Target, peptidoglycan-binding protein from Streptomyces: MRHLAKTVLGITLATVVAVGTAATAHSAERQAEPRAAAAGPCSPGVVVPSTTEYDGIPGPNFWKLVQCLGAQGGYTGPIDGVLGYNSWMGVQKRLDSLLFYTPPTYTGSGDVETWKGLQRYAGHYGTYEGPVDGYPGVNTYKGLAYALNERIALRHP

Starting minibinder: SETFEEYFDQLQAKVMRRVGEFGITTEEEVDRYFRELTPEDDDEPSPKHARMRNRLIAAAKAEVRSQ

Modelled complex:
Amino acid sequence: MRHLAKTVLGITLATVVAVGTAATAHSAERQAEPRAAAAGPCSPGVVVPSTTEYDGIPGPNFWKLVQCLGAQGGYTGPIDGVLGYNSWMGVQKRLDSLLFYTPPTYTGSGDVETWKGLQRYAGHYGTYEGPVDGYPGVNTYKGLAYALNERIALRHP
Amino acid sequence: SETFEEYFDQLQAKVMRRVGEFGITTEEEVDRYFRELTPEDDDEPSPKHARMRNRLIAAAKAEVRSQ
């Protein structure tokens, strides 16, 4: 599928730029820039490299990738490996959208229920096969590192 | 550790609470809720995860029909 730099809803087009509605693509887009679609800090292989912490000891790239998971849930702050309230809110919202987060409300913290959601994520997209207990150990970090690499840092086109 | 049925029960209780809080009263609104919660653009879930999602949708639709 060729969806990359295409914006049909707006628009289109010169060949193709502009306004979208349901969007009849007759709006001529004046294409001035951005040949380089901006690679965000969480784009595959661009700013946050894959984590190498498959030894179960999370390092800076691991935590940046967790923040990138949070970006998929609406986190918009810096990807600096330091998770605060807004980072954890994004993580919880992403886990909720995937049906891995069970509480009715968000706490904005890396609490037990959030870690249960991360363990379910790591089991689904990574290699985690341990109990979903909300207490991250070596195997949680190993499995989550695989999942974060597969879904974020090394995403298949 | 938590069983699958305990996990599912927590999700179902959350969904029913949100159906009530968001004023969801039709099956179409239930479908929209789940579409917006888990957009189709995400990676295709495993068969087990898809069955869980479909069970939650069916339960929510049954709830709104009974109102």

Every structure and binding outcome described here comes from computational prediction, not measurement.

## Variant 1: Arg18 to lysine

The binder receives lysine in place of Arg18, a helix 1 residue that forms a salt bridge with the target's Asp96. The change is predicted to weaken binding. Lys18 finds no lasting partner and the binder shifts, suggesting that positive charge needs arginine's reach or branched tip here. The starting sequence remains the working design.

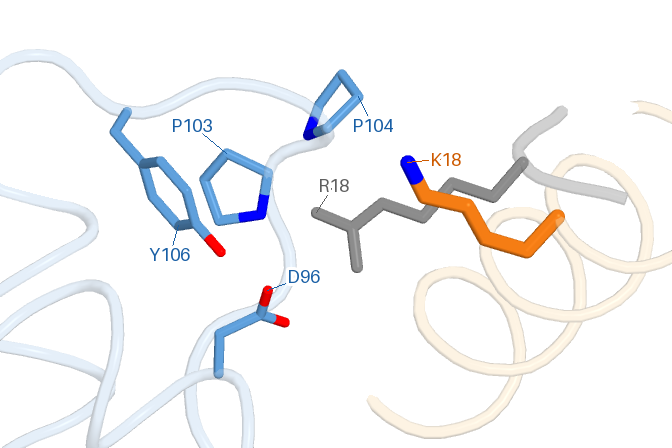
Lysine (orange) in place of Arg18 (gray), with target residues Asp96, Pro103, Pro104 and Tyr106 in blue. Throughout, dashed lines are the polar contacts of just the one model drawn; some don't hold up in repeat predictions, and the text doesn't count them.

## Variant 2: Gln10 to asparagine

In helix 1, Gln10 rests against the target's Thr102 and hydrogen-bonds to it. With asparagine in place of Gln10, binding is expected to stay about the same. The shorter amide still touches Thr102 but loses the hydrogen bond, which therefore seems to contribute little. The change is not kept.

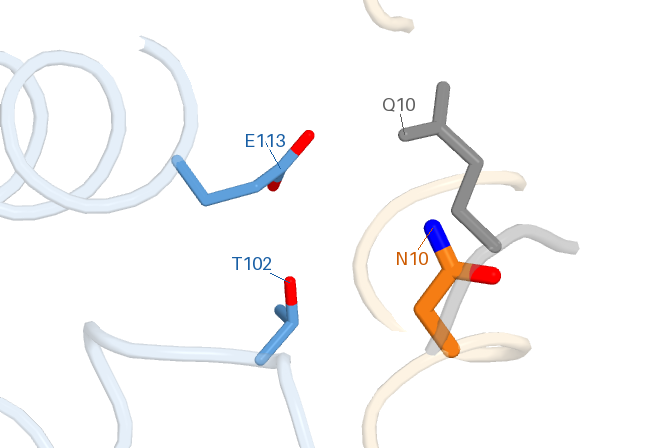
Asparagine in place of Gln10, with the target's Thr102 and Glu113.

## Variant 3: Thr38 to asparagine

Modeled here is asparagine in place of Thr38, a binder loop residue lying against the target's Ser97. Predicted binding appears essentially unaffected. Asn38 keeps that contact and adds a hydrogen bond to the target's Arg94, perhaps gaining little over bonding to water. The working design retains threonine.

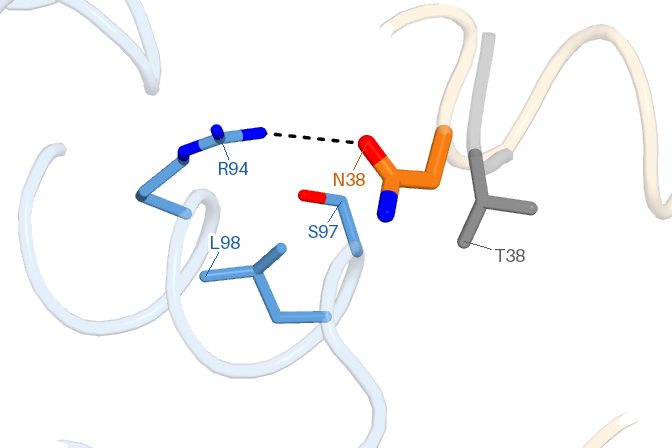
Asparagine in place of Thr38, with the old binder overlaid on the new pose beside the target's Arg94, Ser97 and Leu98.

## Variant 4: Gln10 to lysine

Lysine in place of Gln10 replaces the amide that touches and hydrogen-bonds to the target's Thr102. When it is introduced into the working design, computed binding improves. Lys10 still lies against Thr102, although near the like charge of the target's Lys116.

The binder shifts: Arg18 gains a hydrogen bond to the backbone of target Pro104, Leu37 meets target Asp96, and Asp43 pairs with target Arg155. These gains may outweigh the lost links from Glu2 to target Lys116 and from Lys14 to the backbone of target Pro103. Lys10 joins the working design.

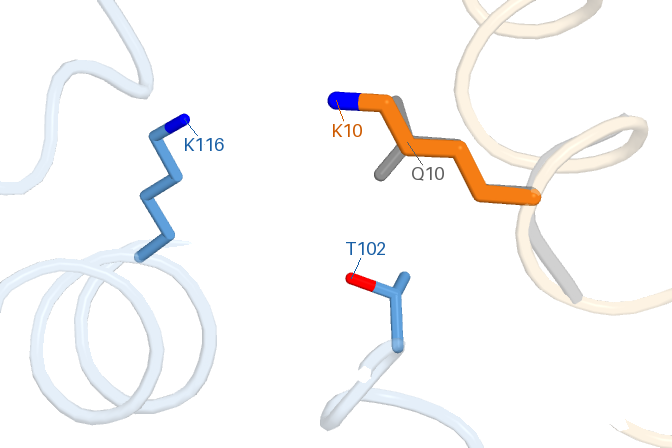
Lysine in place of Gln10, with the old binder overlaid on the new pose beside the target's Thr102 and Lys116.

## Variant 5: Asp42 to glutamine

Loop residue Asp42 now makes a backbone hydrogen bond with the target's Arg155. The binder bearing glutamine in place of Asp42 is predicted to engage the target about as tightly as the working design does. Gln42 holds no stable contact in the shifted pose, so the bond and the negative charge both look dispensable. The change is not adopted.

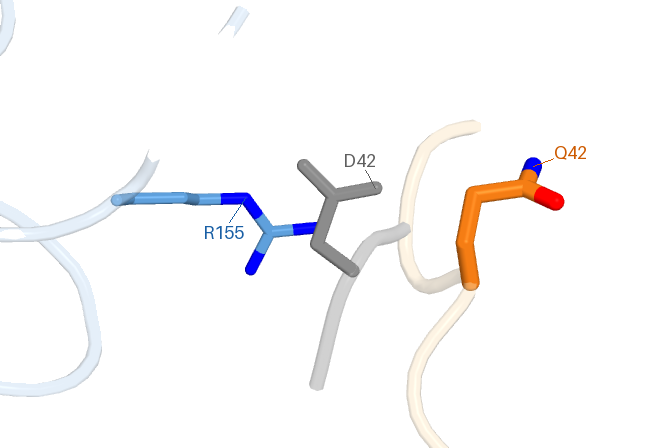
Glutamine in place of Asp42, with the old binder overlaid on the new pose beside the target's Arg155.

## Variant 6: Leu11 to arginine

Leu11, in helix 1, nestles against the target's Leu99 and Thr102. The variant with arginine in place of Leu11 shows greatly reduced predicted binding. The binder cannot be placed reliably, so its new contacts are unknown. A long, charged side chain probably fits poorly against this largely nonpolar patch. Leucine stays.

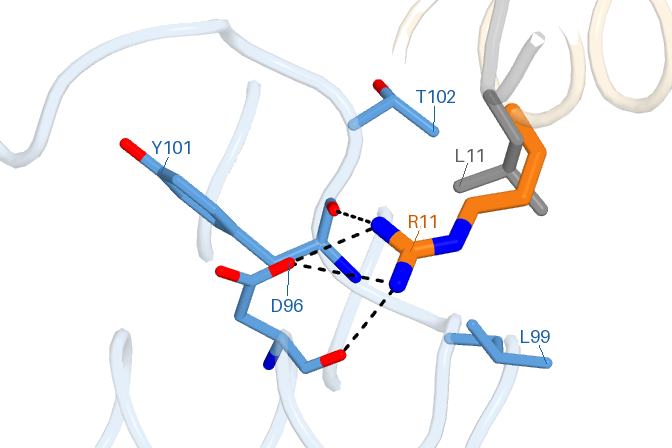
Arginine in place of Leu11, with the target's Asp96, Leu99, Tyr101 and Thr102.

## Variant 7: Asp43 to glutamine

Glutamine in place of Asp43 neutralizes a binder loop residue that forms salt bridges with the target's Arg94, Arg151 and Arg155. This weakens modeled binding. Gln43 only grazes Arg155, and the binder shifts. A neutral amide likely cannot replace a carboxylate's attraction to this arginine cluster, and aspartate is retained.

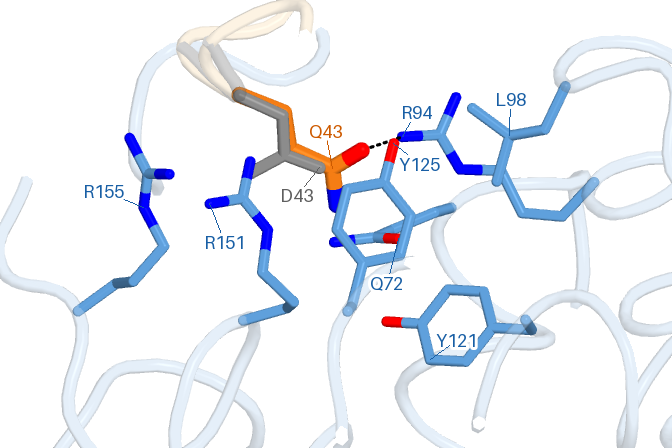
Glutamine in place of Asp43, with target residues including Arg94, Arg151 and Arg155.

## Variant 8: Tyr7 to arginine

Tyr7, in helix 1, hydrogen-bonds to the target's Leu99 backbone and leans on its Thr102 and Arg120. If arginine is introduced in place of Tyr7, binding is expected to weaken sharply. Arg7 still touches Thr102 and Arg120, but loses the hydrogen bond and brings positive charge beside Arg120. Both effects plausibly contribute, and the change is dropped.

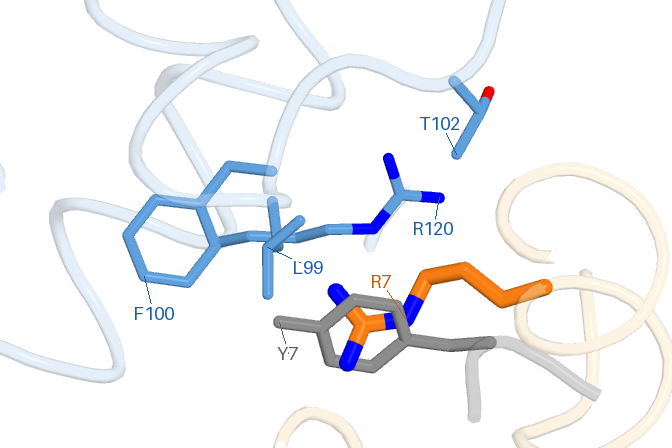
Arginine in place of Tyr7, with the target's Leu99, Phe100, Thr102 and Arg120.

## Variant 9: Leu11 to phenylalanine

This model has phenylalanine in place of Leu11, the binder residue seated against the target's Leu99 and Thr102. It appears to impair predicted binding severely. No dependable arrangement of the complex emerges. Hydrophobicity alone seems insufficient, perhaps because the rigid ring is too bulky for the space. The working design keeps leucine.

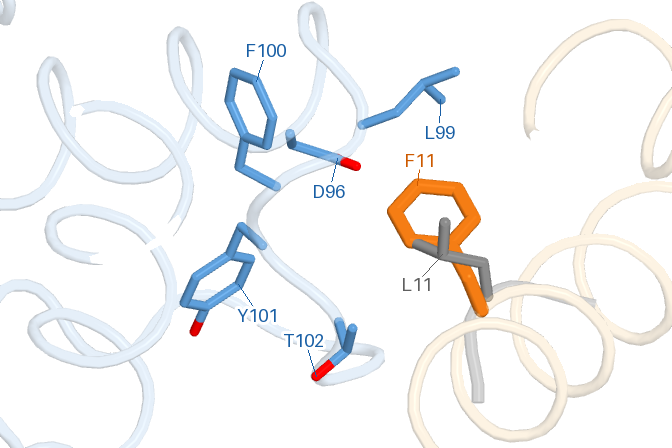
Phenylalanine in place of Leu11, with target residues including Leu99, Phe100 and Thr102.

## Variant 10: Arg18 to lysine, alongside Lys10

Lysine in place of Arg18 returns, now that the arginine both pairs with the target's Asp96 and hydrogen-bonds to its Pro104 backbone. When the change enters the working design, computed binding is greatly weakened. Lys18 merely brushes Asp96, and the binder's Lys14 and Arg17 come away from Pro104. Arginine's broad guanidinium group can probably span partners that lysine's amine cannot. Arg18 stays.

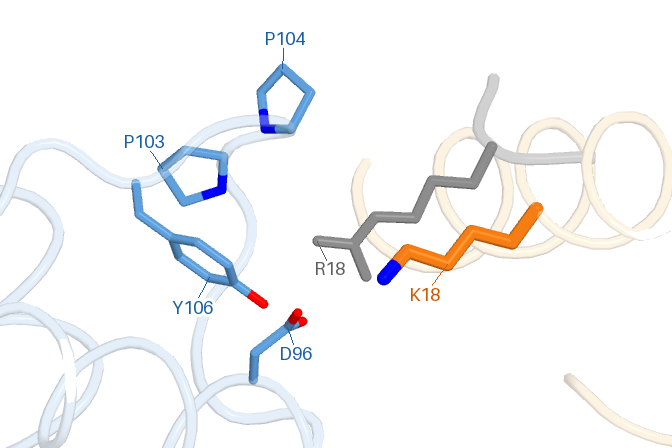
Lysine in place of Arg18, with the target's Asp96, Pro103, Pro104 and Tyr106.

## Variant 11: His49 to asparagine

In helix 3, His49 hydrogen-bonds to the target's Leu98 backbone and sits against its Phe100 and His124. The binder with asparagine in place of His49 is predicted to hold the target far less tightly than the working design does. Asn49 retains only the His124 contact, suggesting that a small amide cannot cover the surface the ring does. The change is discarded.

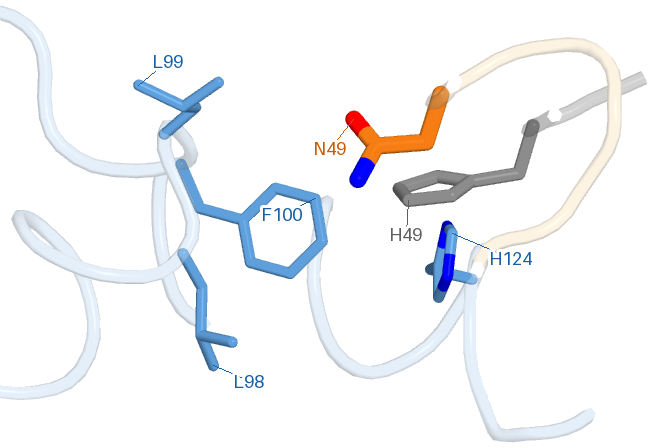
Asparagine in place of His49, with the target's Leu98, Leu99, Phe100 and His124.

## Variant 12: Lys14 to threonine

From helix 1, Lys14 forms a salt bridge with the target's Asp96, hydrogen-bonds to its Tyr101 backbone and lies along its Thr102 and Pro104. The variant with threonine in place of Lys14 shows reduced binding in the prediction. Thr14 trades those contacts for a hydrogen bond to Thr102, presumably because it lacks lysine's length and charge. New contacts from the binder's Tyr7 and Met52 apparently do not compensate, and lysine remains.

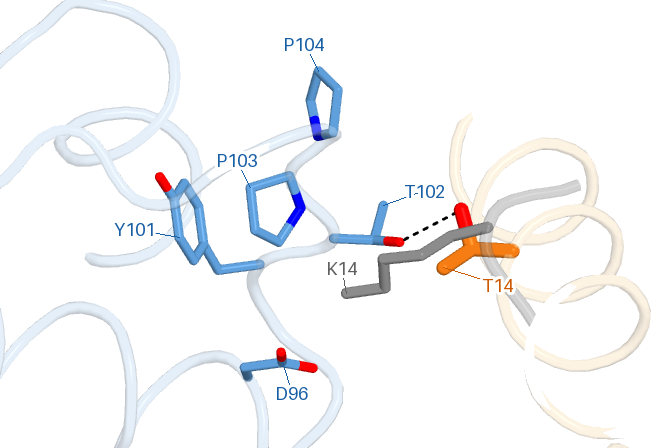
Threonine in place of Lys14, with target residues including Asp96, Tyr101, Thr102 and Pro104.

## Variant 13: Glu6 to glutamine

Glutamine in place of Glu6 removes a charge from a helix 1 position with no persistent target contact. The change weakens predicted binding and is not kept. Gln6 has no regular partner either, and although the pose moves, the contacts do not explain the result.

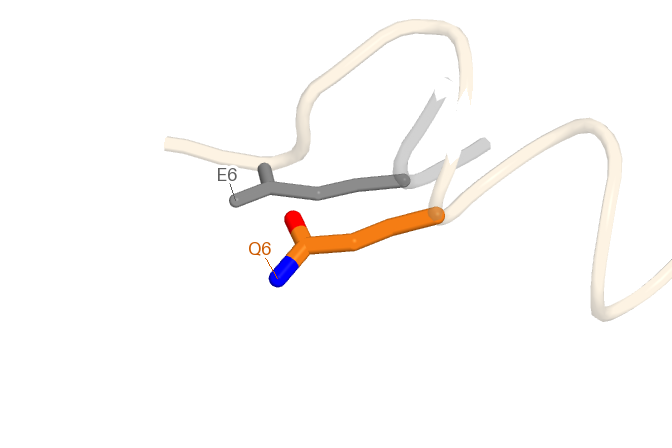
Glutamine in place of Glu6, with no target residue near enough to be drawn.

## Variant 14: Leu56 to valine

Leu56, in helix 3, presses against the target's Leu99. With valine in place of Leu56, binding is expected to fall steeply. Val56 makes no sustained contact, and in the shifted pose the binder's Arg17 and Arg18 lose their links to target Pro104. Valine is likely too short to reach Leu99, and leucine is retained.

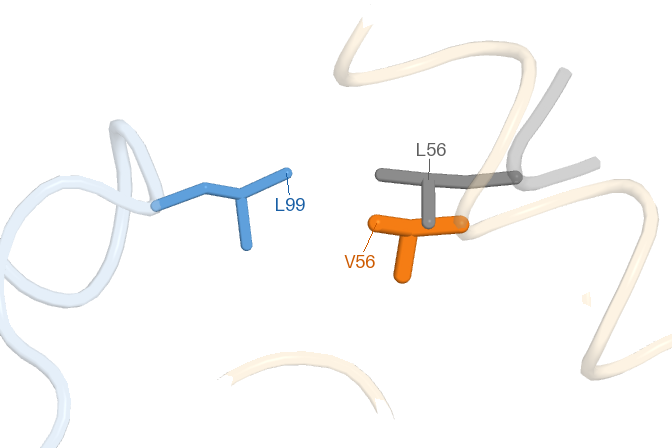
Valine in place of Leu56, with the target's Leu99.

## Variant 15: Leu11 to isoleucine

Here the model carries isoleucine in place of Leu11, altering the branching of the side chain that meets the target's Leu99 and Thr102. This appears to impair computed binding. Ile11 keeps both contacts, but the binder shifts, and its Lys14, Arg17 and Arg18 lose contacts with target Pro104. Leucine's exact shape may set how helix 1 sits. The change is set aside.

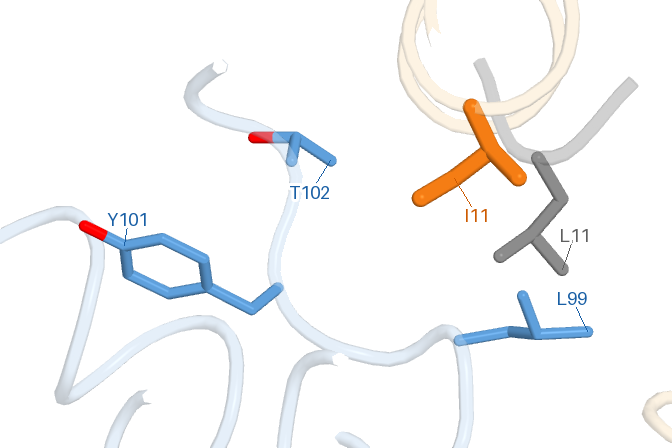
Isoleucine in place of Leu11, with the target's Leu99, Tyr101 and Thr102.

## Variant 16: Glu44 to leucine

The binder's loop residue Glu44 only skims the target's Arg151. When leucine is introduced in place of Glu44, predicted binding is greatly improved. Leu44 settles against the target's Leu99, and neighboring Pro45 gains contacts with the target's Leu98 and Phe100. Arg18 adds a hydrogen bond to the backbone of target Pro103.

In this shifted pose, Asp43 gives up its salt bridges to target Arg151 and Arg155, and His49 loses its hydrogen bond to the backbone of target Leu98. The added nonpolar packing probably more than repays these losses. Leu44 is carried forward.

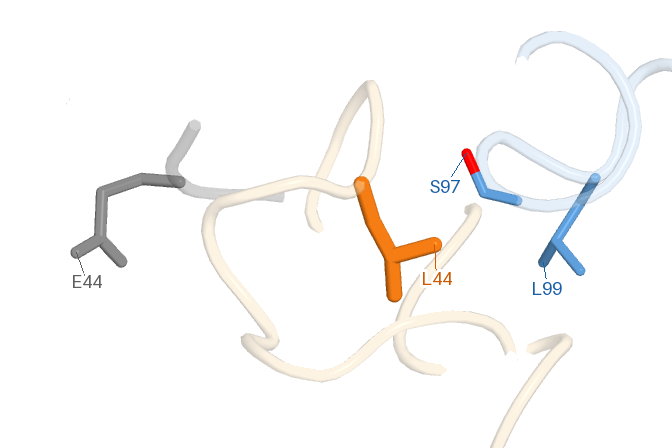
Leucine in place of Glu44, with the old binder overlaid on the new pose beside the target's Ser97 and Leu99.

## The resulting design

The best design overall has lysine in place of Gln10 and leucine in place of Glu44. It is predicted to bind far better than the starting minibinder, through a confidently modeled interface.

Final sequence: SETFEEYFDKLQAKVMRRVGEFGITTEEEVDRYFRELTPEDDDLPSPKHARMRNRLIAAAKAEVRSQ

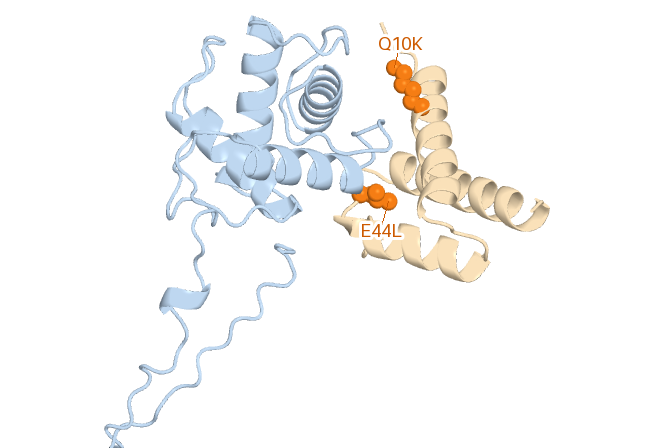
The whole final complex, with the target in pale blue, the binder in pale orange and the changed side chains, Lys10 and Leu44, as orange spheres.

## What this target wants from a binder

The predictions favor well-fitted nonpolar packing around the target's Leu99, with leucines at binder positions 11, 44 and 56. Nearby, they favor rings: Tyr7 hydrogen-bonding to the Leu99 backbone, and Pro45 and His49 against the target's Phe100.

On helix 1 they favor long, positive side chains. Lys14 and Arg18 pair with the target's Asp96 and bond to its backbone between Tyr101 and Pro104, while Lys10 may help indirectly through the pose. Polar loop contacts look more negotiable: positions 38 and 42 tolerate the amides tried, and Asp43's salt bridges appear useful before Leu44 arrives but are absent afterward.

The predictions argue against charge, extra bulk or different branching at binder position 11, arginine at 7, and shorter side chains at 14, 18, 49 or 56. They also favor keeping Glu6, for reasons the contacts do not reveal.